Biochemist: A tryptophan lies among the strands of this site on C1q-related factor-like from Protopterus annectens, and the binder is a nanobody.

The target, possibly a single domain of the protein, is: MLRMEKAILMYLVLQLCLSWTSNSYCAAQTLTDKAQEKGTFEICSSFASLNPRIAFHACVAGEKVLKPPLDPIAYDNVVLNNADGYNKATGVFTCTIPGVYVFTYSLLPAKDSTDTLLWLKKNGDKVNYIHSISTAGNAQTASLNAVLHLNAGDKVWVQLQQGGSWTGSNSLCFQGYQLFTD

The starting nanobody is: QVQLVESGGGLAKPGGSLRLSCVATGTTSSPQVMGWYRQAPGKDRELVAEISRLGDTDYADSVKGRFTISRDDAKNAVYLQMSDLKSEDTAVYYCNIVKLGNSRSSNGFYEYWGQGTRVTVSS

Co-folded model of the target and the binder:
Amino acid sequence: MLRMEKAILMYLVLQLCLSWTSNSYCAAQTLTDKAQEKGTFEICSSFASLNPRIAFHACVAGEKVLKPPLDPIAYDNVVLNNADGYNKATGVFTCTIPGVYVFTYSLLPAKDSTDTLLWLKKNGDKVNYIHSISTAGNAQTASLNAVLHLNAGDKVWVQLQQGGSWTGSNSLCFQGYQLFTD
Amino acid sequence: QVQLVESGGGLAKPGGSLRLSCVATGTTSSPQVMGWYRQAPGKDRELVAEISRLGDTDYADSVKGRFTISRDDAKNAVYLQMSDLKSEDTAVYYCNIVKLGNSRSSNGFYEYWGQGTRVTVSS
Repeated sequence: MLRMEKAILMYLVLQLCLSWTSNSYCAAQTLTDKAQEKGTFEICSSFASLNPRIAFHACVAGEKVLKPPLDPIAYDNVVLNNADGYNKATGVFTCTIPGVYVFTYSLLPAKDSTDTLLWLKKNGDKVNYIHSISTAGNAQTASLNAVLHLNAGDKVWVQLQQGGSWTGSNSLCFQGYQLFTD
Repeated sequence: QVQLVESGGGLAKPGGSLRLSCVATGTTSSPQVMGWYRQAPGKDRELVAEISRLGDTDYADSVKGRFTISRDDAKNAVYLQMSDLKSEDTAVYYCNIVKLGNSRSSNGFYEYWGQGTRVTVSS
């Protein structure tokens, strides 16, 4: 009889998985059944609350050249910080929910800083880098992604190692979001 | 192949000085970043100082004003001048270099570590 409780739980988990795959399908069935639409909406809402939507986007405010040492770069103009994983005072993203995360960072080299180097770091370890060399009045925005598995408490940030980076027009930014949980 | 040869560690008294040296052999290009890390017993390895090819430096807060990093690209060498040594500076010191731009590395860079040189500060 306690085996029925496991079967009901597994069936409920399966129904939740099917609701995930039919979120787009929920929209397609709105024309056919209001009672089913209401039931589907409540399940979709429950999925949203069980899977916190972790995302941030921050840039450095103002029109200036940042110079090293900056480890981390403190991106103080916060565009988005859903679930508060990003700390604008430190420039550090801290993982709370284990999973796979995507990070993006950008660089526009300062006009007179022809050899600029940024590091993406995880727990102080170098992950990847943007190395941008500009010439004779030409500067190009560069950006790089990283897809990382994070455990709770893992920290991700960007270091300005060398050169200088322009901040105008939100050209120096750091973003991240959870792709999926463990 | 790249090898790092560290020297200059040893025993010092509080308030004393030591100069660590590290020479990279087996490479024809200057490293992009050179630096020193340290690890005390029971603690995690921490950055002490690093210097970029353009001379930009970064120091741990605990050593600012006491330690000075420098590099000599003609010799592929990095140095750590340690002054006003304290007992909390006791650790194994590791030379570290970073080279950029190689398609054989999955991350587009190589990181090399020395075997470590011990610094002991005691009265």

How do they meet?

Structural biologist: Every effect on binding here, like every structure, comes from computation rather than experiment. Numbering is sequential along each chain, without an antibody scheme.

In the binder's CDR3 loop, Val98, Leu100 and Phe109 gather around that tryptophan, target Trp119, while the backbones of Gly101 and Gly108 hydrogen-bond to target Tyr129. CDR2 faces target Pro68, Pro69, Asp71, Asp115, Gln159 and Gln162. CDR1 reaches target Leu117, Gln161 and Gln162.

Biochemist: Is it correct to say that V33I/N102S/G108R outperforms the starting design?

Structural biologist: No, it is predicted to underperform badly. Originally, binder Val33 rests against target Gln161, binder Gly108 bonds to target Tyr129, and binder Asn102 has no stable partner. The variant cannot be placed reliably, so its contacts are unknown and no single substitution takes the blame.

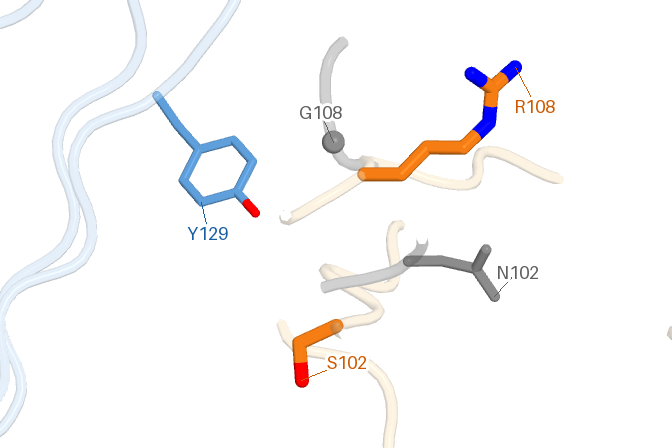
G108R and N102S near target Tyr129, overlaid on the earlier pose, with old side chains gray, new ones orange and target residues blue. Here and below, any dashes link polar atoms that lie close in one sampled model; the text follows the consensus of the predictions, so the two can differ.

Biochemist: Should D56E/L100Q be avoided?

Structural biologist: Yes, predicted binding drops sharply, and no dependable pose emerges. Binder Asp56 normally contacts target Pro68 and the Gly163 backbone, while binder Leu100 nestles against target Trp119, Tyr129 and His131. A polar glutamine may suit those rings poorly, though the longer acid at 56 could also contribute.

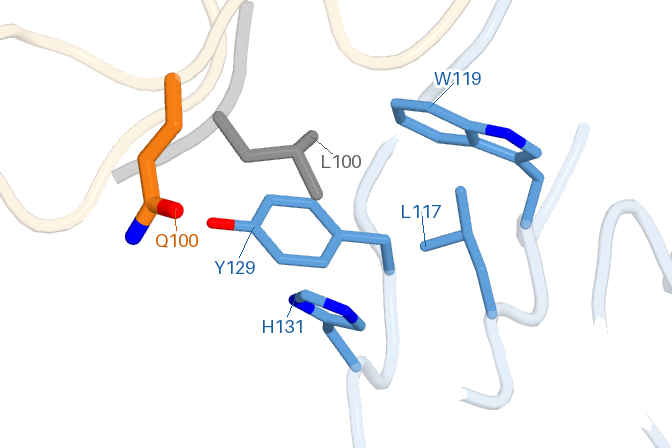
L100Q overlaid on the earlier pose, beside target Leu117, Trp119, Tyr129 and His131.

Biochemist: After V33H/D58Q/V98L, how well does the nanobody bind?

Structural biologist: Probably far less well than before. The original residues touch target Gln161, Pro69, and Trp119 with Lys126, respectively. Larger side chains replacing both valines might crowd the interface, but the variant's placement is too uncertain to tell.

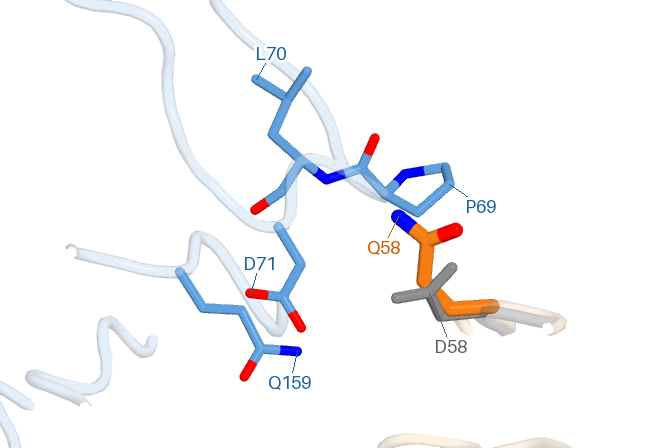
D58Q superimposed on the earlier pose, with target Pro69, Leu70, Asp71 and Gln159.

Biochemist: Does G101S/G108R outperform the running best, still the starting design?

Structural biologist: No, it is predicted to fall far short, with no convincing pose. Both binder glycines make backbone hydrogen bonds to target Tyr129. Glycine permits tight turns and close approaches, so adding side chains may disturb that arrangement.

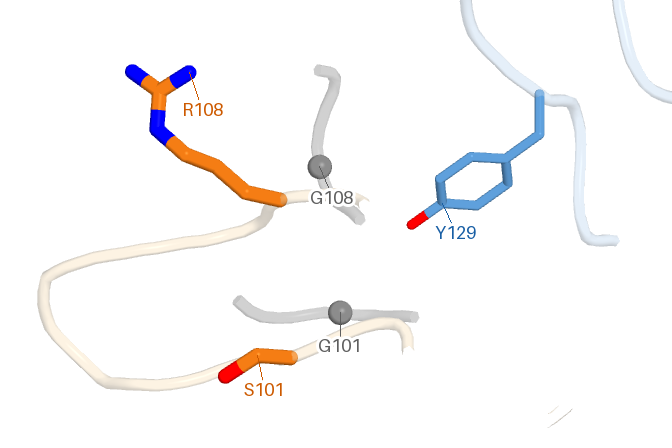
G108R and G101S laid onto the earlier pose, near target Tyr129.

Biochemist: Is L100V/F109L something to avoid?

Structural biologist: Yes, modelled binding falls steeply. Binder Leu100 and Phe109 both cover target Trp119 and Tyr129. The replacements remain hydrophobic but are smaller, and no reliable pose results. I infer that this patch needs reach and shape as well as greasiness.

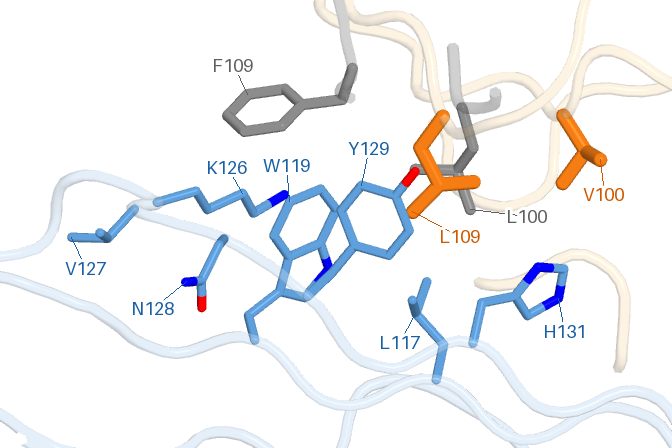
F109L and L100V with target residues including Trp119, Lys126, Tyr129 and His131.

Biochemist: How well does it bind after D56V/D58L?

Structural biologist: Probably better than before, and this becomes the running best. Binder Val56 gives up the aspartate's hydrogen bond to the target Gly163 backbone but lies against target Pro68, Pro69 and Gln162. Binder Leu58 keeps the contact with target Pro69 and touches Asp71 without the former charge repulsion. Elsewhere, binder Glu50 is no longer close to that acid, and target Gln161 exchanges binder Val33 for Gln32 and Ser52. Less repulsion and better packing against the prolines plausibly explain the pair's gain.

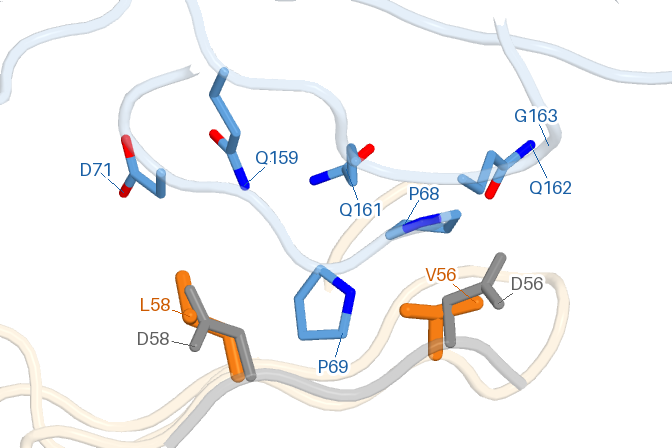
D56V and D58L with target residues including Pro68, Pro69, Asp71 and Gln162.

Biochemist: Is it correct that E50D/E111W outperforms this new running best?

Structural biologist: No, its computed binding is much weaker. Binder Glu50 hydrogen-bonds to target Gln159 and Gln161, whereas the shorter Asp50 reaches only Gln161, which loses binder Gln32 and Ser52 and regains Val33. Binder position 111, previously unengaged, now meets target Asp125 through tryptophan. Lost reach at 50 may be the cost, but the substitutions are not separated.

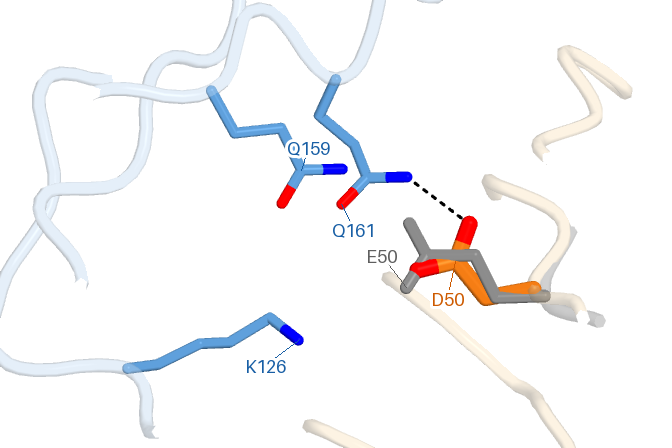
E50D with target Lys126, Gln159 and Gln161.

Biochemist: Should S30I/Q32M be avoided?

Structural biologist: Not necessarily; it is predicted to be neutral, and is not carried forward. Binder position 30 has no lasting contact either way. Binder Met32 still touches target Leu117 but loses glutamine's hydrogen bonds to Gln161 and Gln162. Those bonds may be dispensable, or offset by new contacts that binder Val33 and the Leu54 backbone make with the same glutamines.

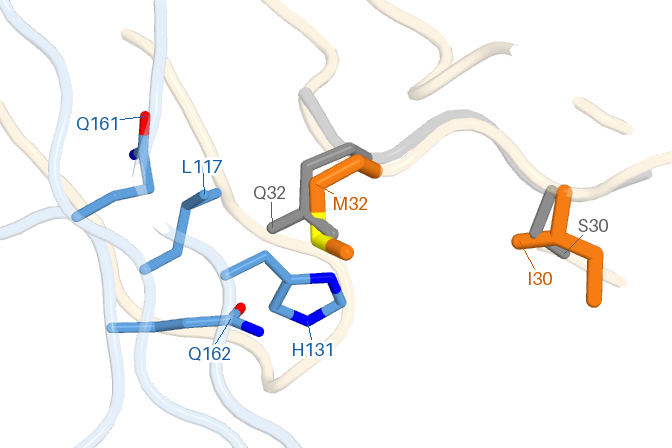
Q32M and S30I with target Leu117, His131, Gln161 and Gln162.

Biochemist: After V33I/G108R, how does binding look?

Structural biologist: Probably much weaker than before. In the running best, binder Val33 only grazes target Trp119, Lys126 and Gln161, and binder Gly108 bonds to target Tyr129. The variant has no trustworthy pose. Arginine may disrupt the turn at 108, though the isoleucine could matter too.

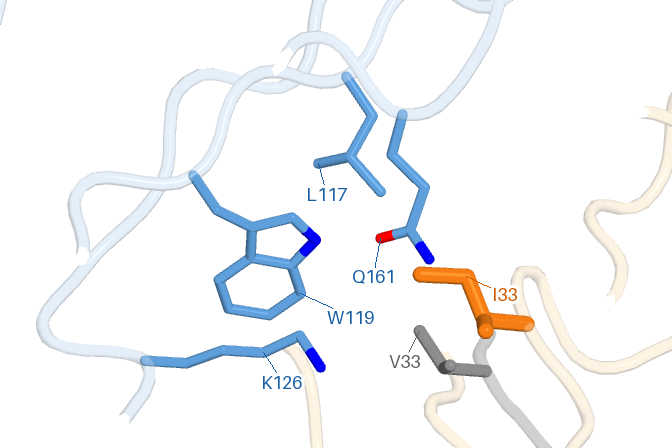
V33I with target Leu117, Trp119, Lys126 and Gln161.

Biochemist: Does V33I/N102S/G108R, now on the Val56/Leu58 background, outperform the running best?

Structural biologist: No, it is again predicted to do far worse, and cannot be positioned with confidence. Changing binder Asn102, which has no regular partner, fails to rescue the other two substitutions, as does the altered CDR2.

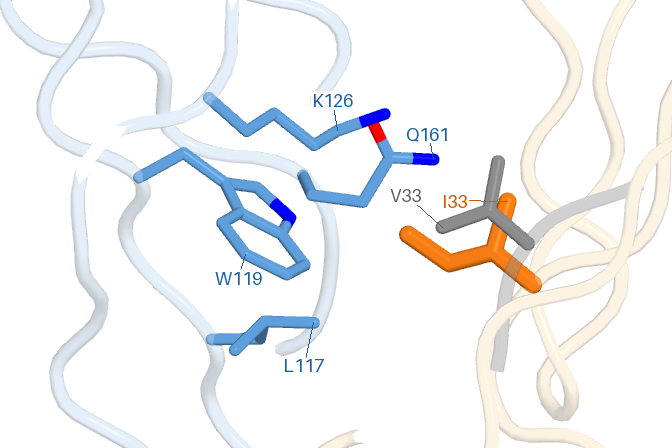
V33I beside target Leu117, Trp119, Lys126 and Gln161.

Biochemist: Should I avoid S52G/F109I?

Structural biologist: Yes, expected binding drops. Binder Ser52 contacts target Gln161 and hydrogen-bonds to Gln162; glycine merely brushes them. Binder Ile109 retains phenylalanine's target neighbors, Trp119, Lys126 and Tyr129, and adds Asn128. However, the bonds from binder Gly108 to target Tyr129 and binder Gln32 to target Gln161 disappear. The lost hydrogen bonds may outweigh the extra contact.

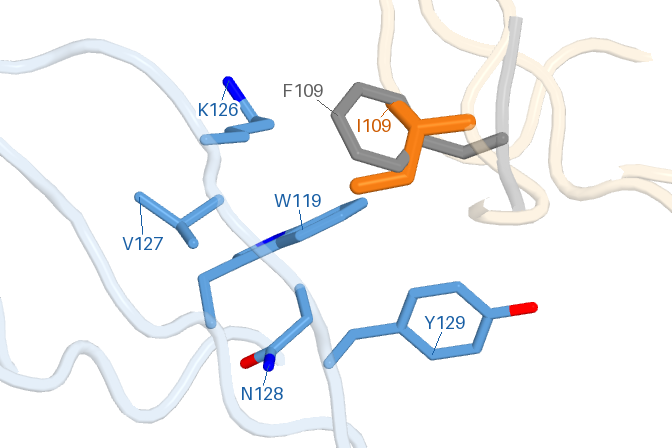
F109I with target Trp119, Lys126, Val127, Asn128 and Tyr129.

Biochemist: After Q32D/L58N/E111Q, how well does it bind?

Structural biologist: Probably better than before, making this the running best. Binder Asn58 stays against target Pro69 and hydrogen-bonds to Asp71, which leucine could only touch. Binder Asp32 loses glutamine's contacts, and position 111 remains unengaged.

There are apparent costs: binder Arg53 loses its salt bridge to target Asp115, and binder Glu50 is near target Asp71 again. Target Gln161 also trades binder Glu50 and Ser52 for Val33. A neutral hydrogen-bond donor facing an acid is an attractive explanation for the gain, but the credit belongs to all three substitutions together.

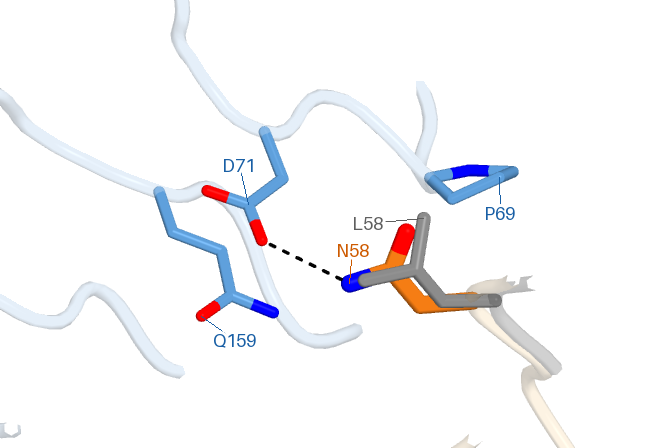
L58N with target Pro69, Asp71 and Gln159.

Biochemist: Is it fair to say that L54G/N58E outperforms that design?

Structural biologist: No, it is predicted to underperform. Binder Gly54 swaps leucine's packing against target Asp115 and Gln162 for a backbone bond to Gln162, and binder Val56 loses touch with that glutamine. Binder Glu58 bonds to target Gln159 but puts negative charge back beside Asp71. Repulsion and thinner packing could both contribute.

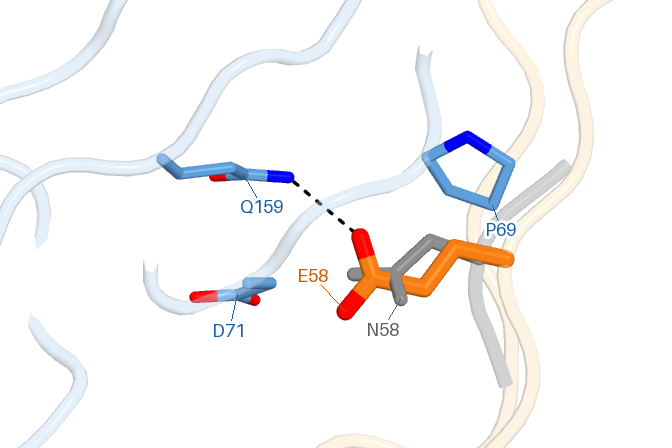
N58E with target Pro69, Asp71 and Gln159.

Biochemist: Should L54T/V56M/F109Y be avoided?

Structural biologist: Yes, computed binding drops greatly. Binder Phe109 sits against target Trp119, Lys126, Val127 and Tyr129, whereas tyrosine there holds no stable contact, perhaps because its hydroxyl is hard to accommodate. Binder Thr54 also scarcely reaches target Asp115 and Gln162, while binder Met56 keeps valine's partners. The tyrosine is a suspect, though never tested alone.

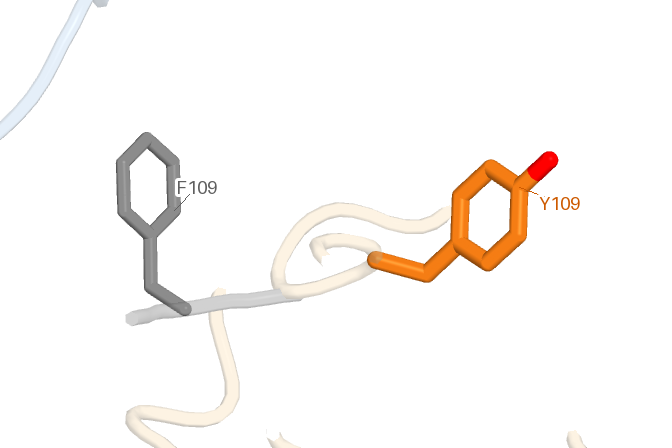
F109Y with the old binder laid onto the new pose, and no target residue near enough to draw.

Biochemist: How well does the nanobody bind after V56D/N58D?

Structural biologist: Probably less well than before. This restores both starting aspartates. Binder Asp56 regains its bond to the target Gly163 backbone, and binder Asp58 bonds to target Gln159 instead of Asp71, whose charge it now confronts. The proline contacts persist, suggesting that the added negative charge costs more than these bonds return.

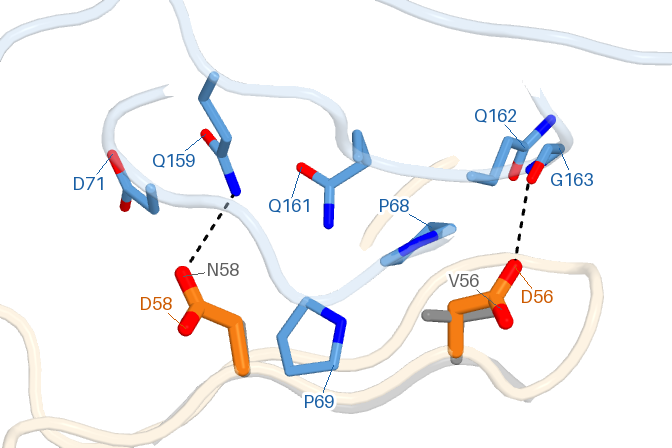
V56D and N58D with target residues including Pro68, Pro69, Asp71, Gln159 and Gly163.

Biochemist: Does E50L/S52Q/N107F outperform the running best?

Structural biologist: No, it is predicted to be far worse, without a credible pose. Leucine cannot reproduce binder Glu50's salt bridge to target Lys126 or its hydrogen bond to Gln159. Glutamine may be too long where binder Ser52 bonds to target Gln162. Binder Asn107 only skims target Val127 and Tyr129, so its contacts say little about phenylalanine's effect.

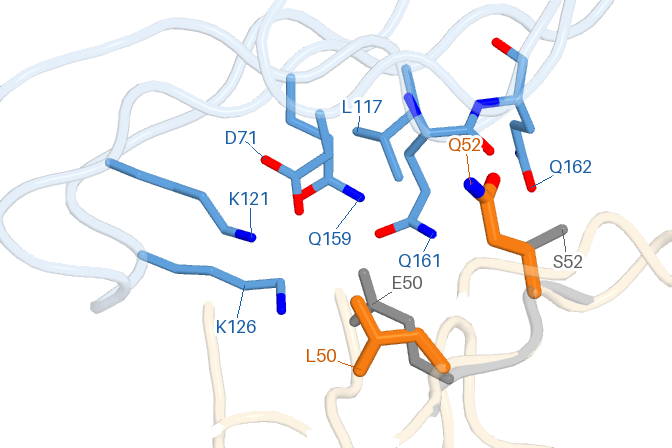
E50L and S52Q overlaid on the earlier pose, with target residues including Lys126, Gln159 and Gln162.

Biochemist: Which design is best overall?

Structural biologist: The one carrying Q32D/D56V/D58N/E111Q relative to the start. It is predicted to bind far better than the starting nanobody, with a confidently modelled interface.

Its sequence is: QVQLVESGGGLAKPGGSLRLSCVATGTTSSPDVMGWYRQAPGKDRELVAEISRLGVTNYADSVKGRFTISRDDAKNAVYLQMSDLKSEDTAVYYCNIVKLGNSRSSNGFYQYWGQGTRVTVSS

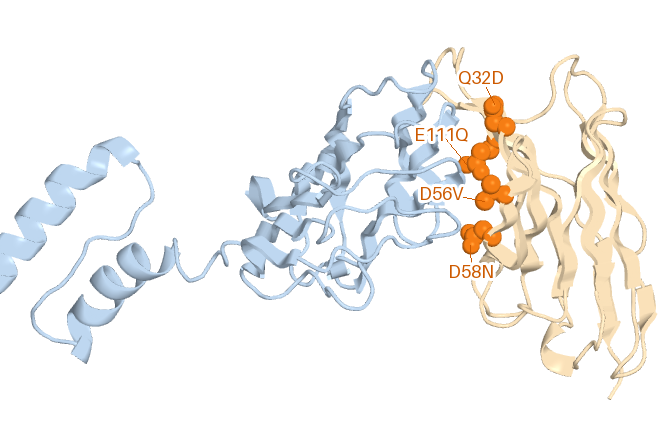
The whole final complex, with the target pale blue, the binder pale orange and side chains that differ from the start as orange spheres.

Biochemist: So what does this target want from a binder?

Structural biologist: The predictions favor a hydrophobic CDR3 cover for target Trp119, made by binder Val98, Leu100 and Phe109, with glycines at 101 and 108 bonding through their backbones to target Tyr129.

In CDR2, they favor uncharged side chains facing the target's Pro68, Pro69 and Asp71 loop: valine at 56 and a hydrogen-bond donor such as asparagine at 58. They also favor keeping binder Glu50, long enough to reach target Lys126 and Gln159, with small, polar Ser52 and bulkier Leu54 against target Gln162. In CDR1, binder Val33 rests on target Gln161, while binder positions 30 and 32 appear more tolerant.

They disfavor an acid at binder position 58, shrinking or adding polarity to Leu100 and Phe109, replacing the two glycines, and enlarging Val33. Because the substitutions all come in groups, each of these single-position preferences remains an inference.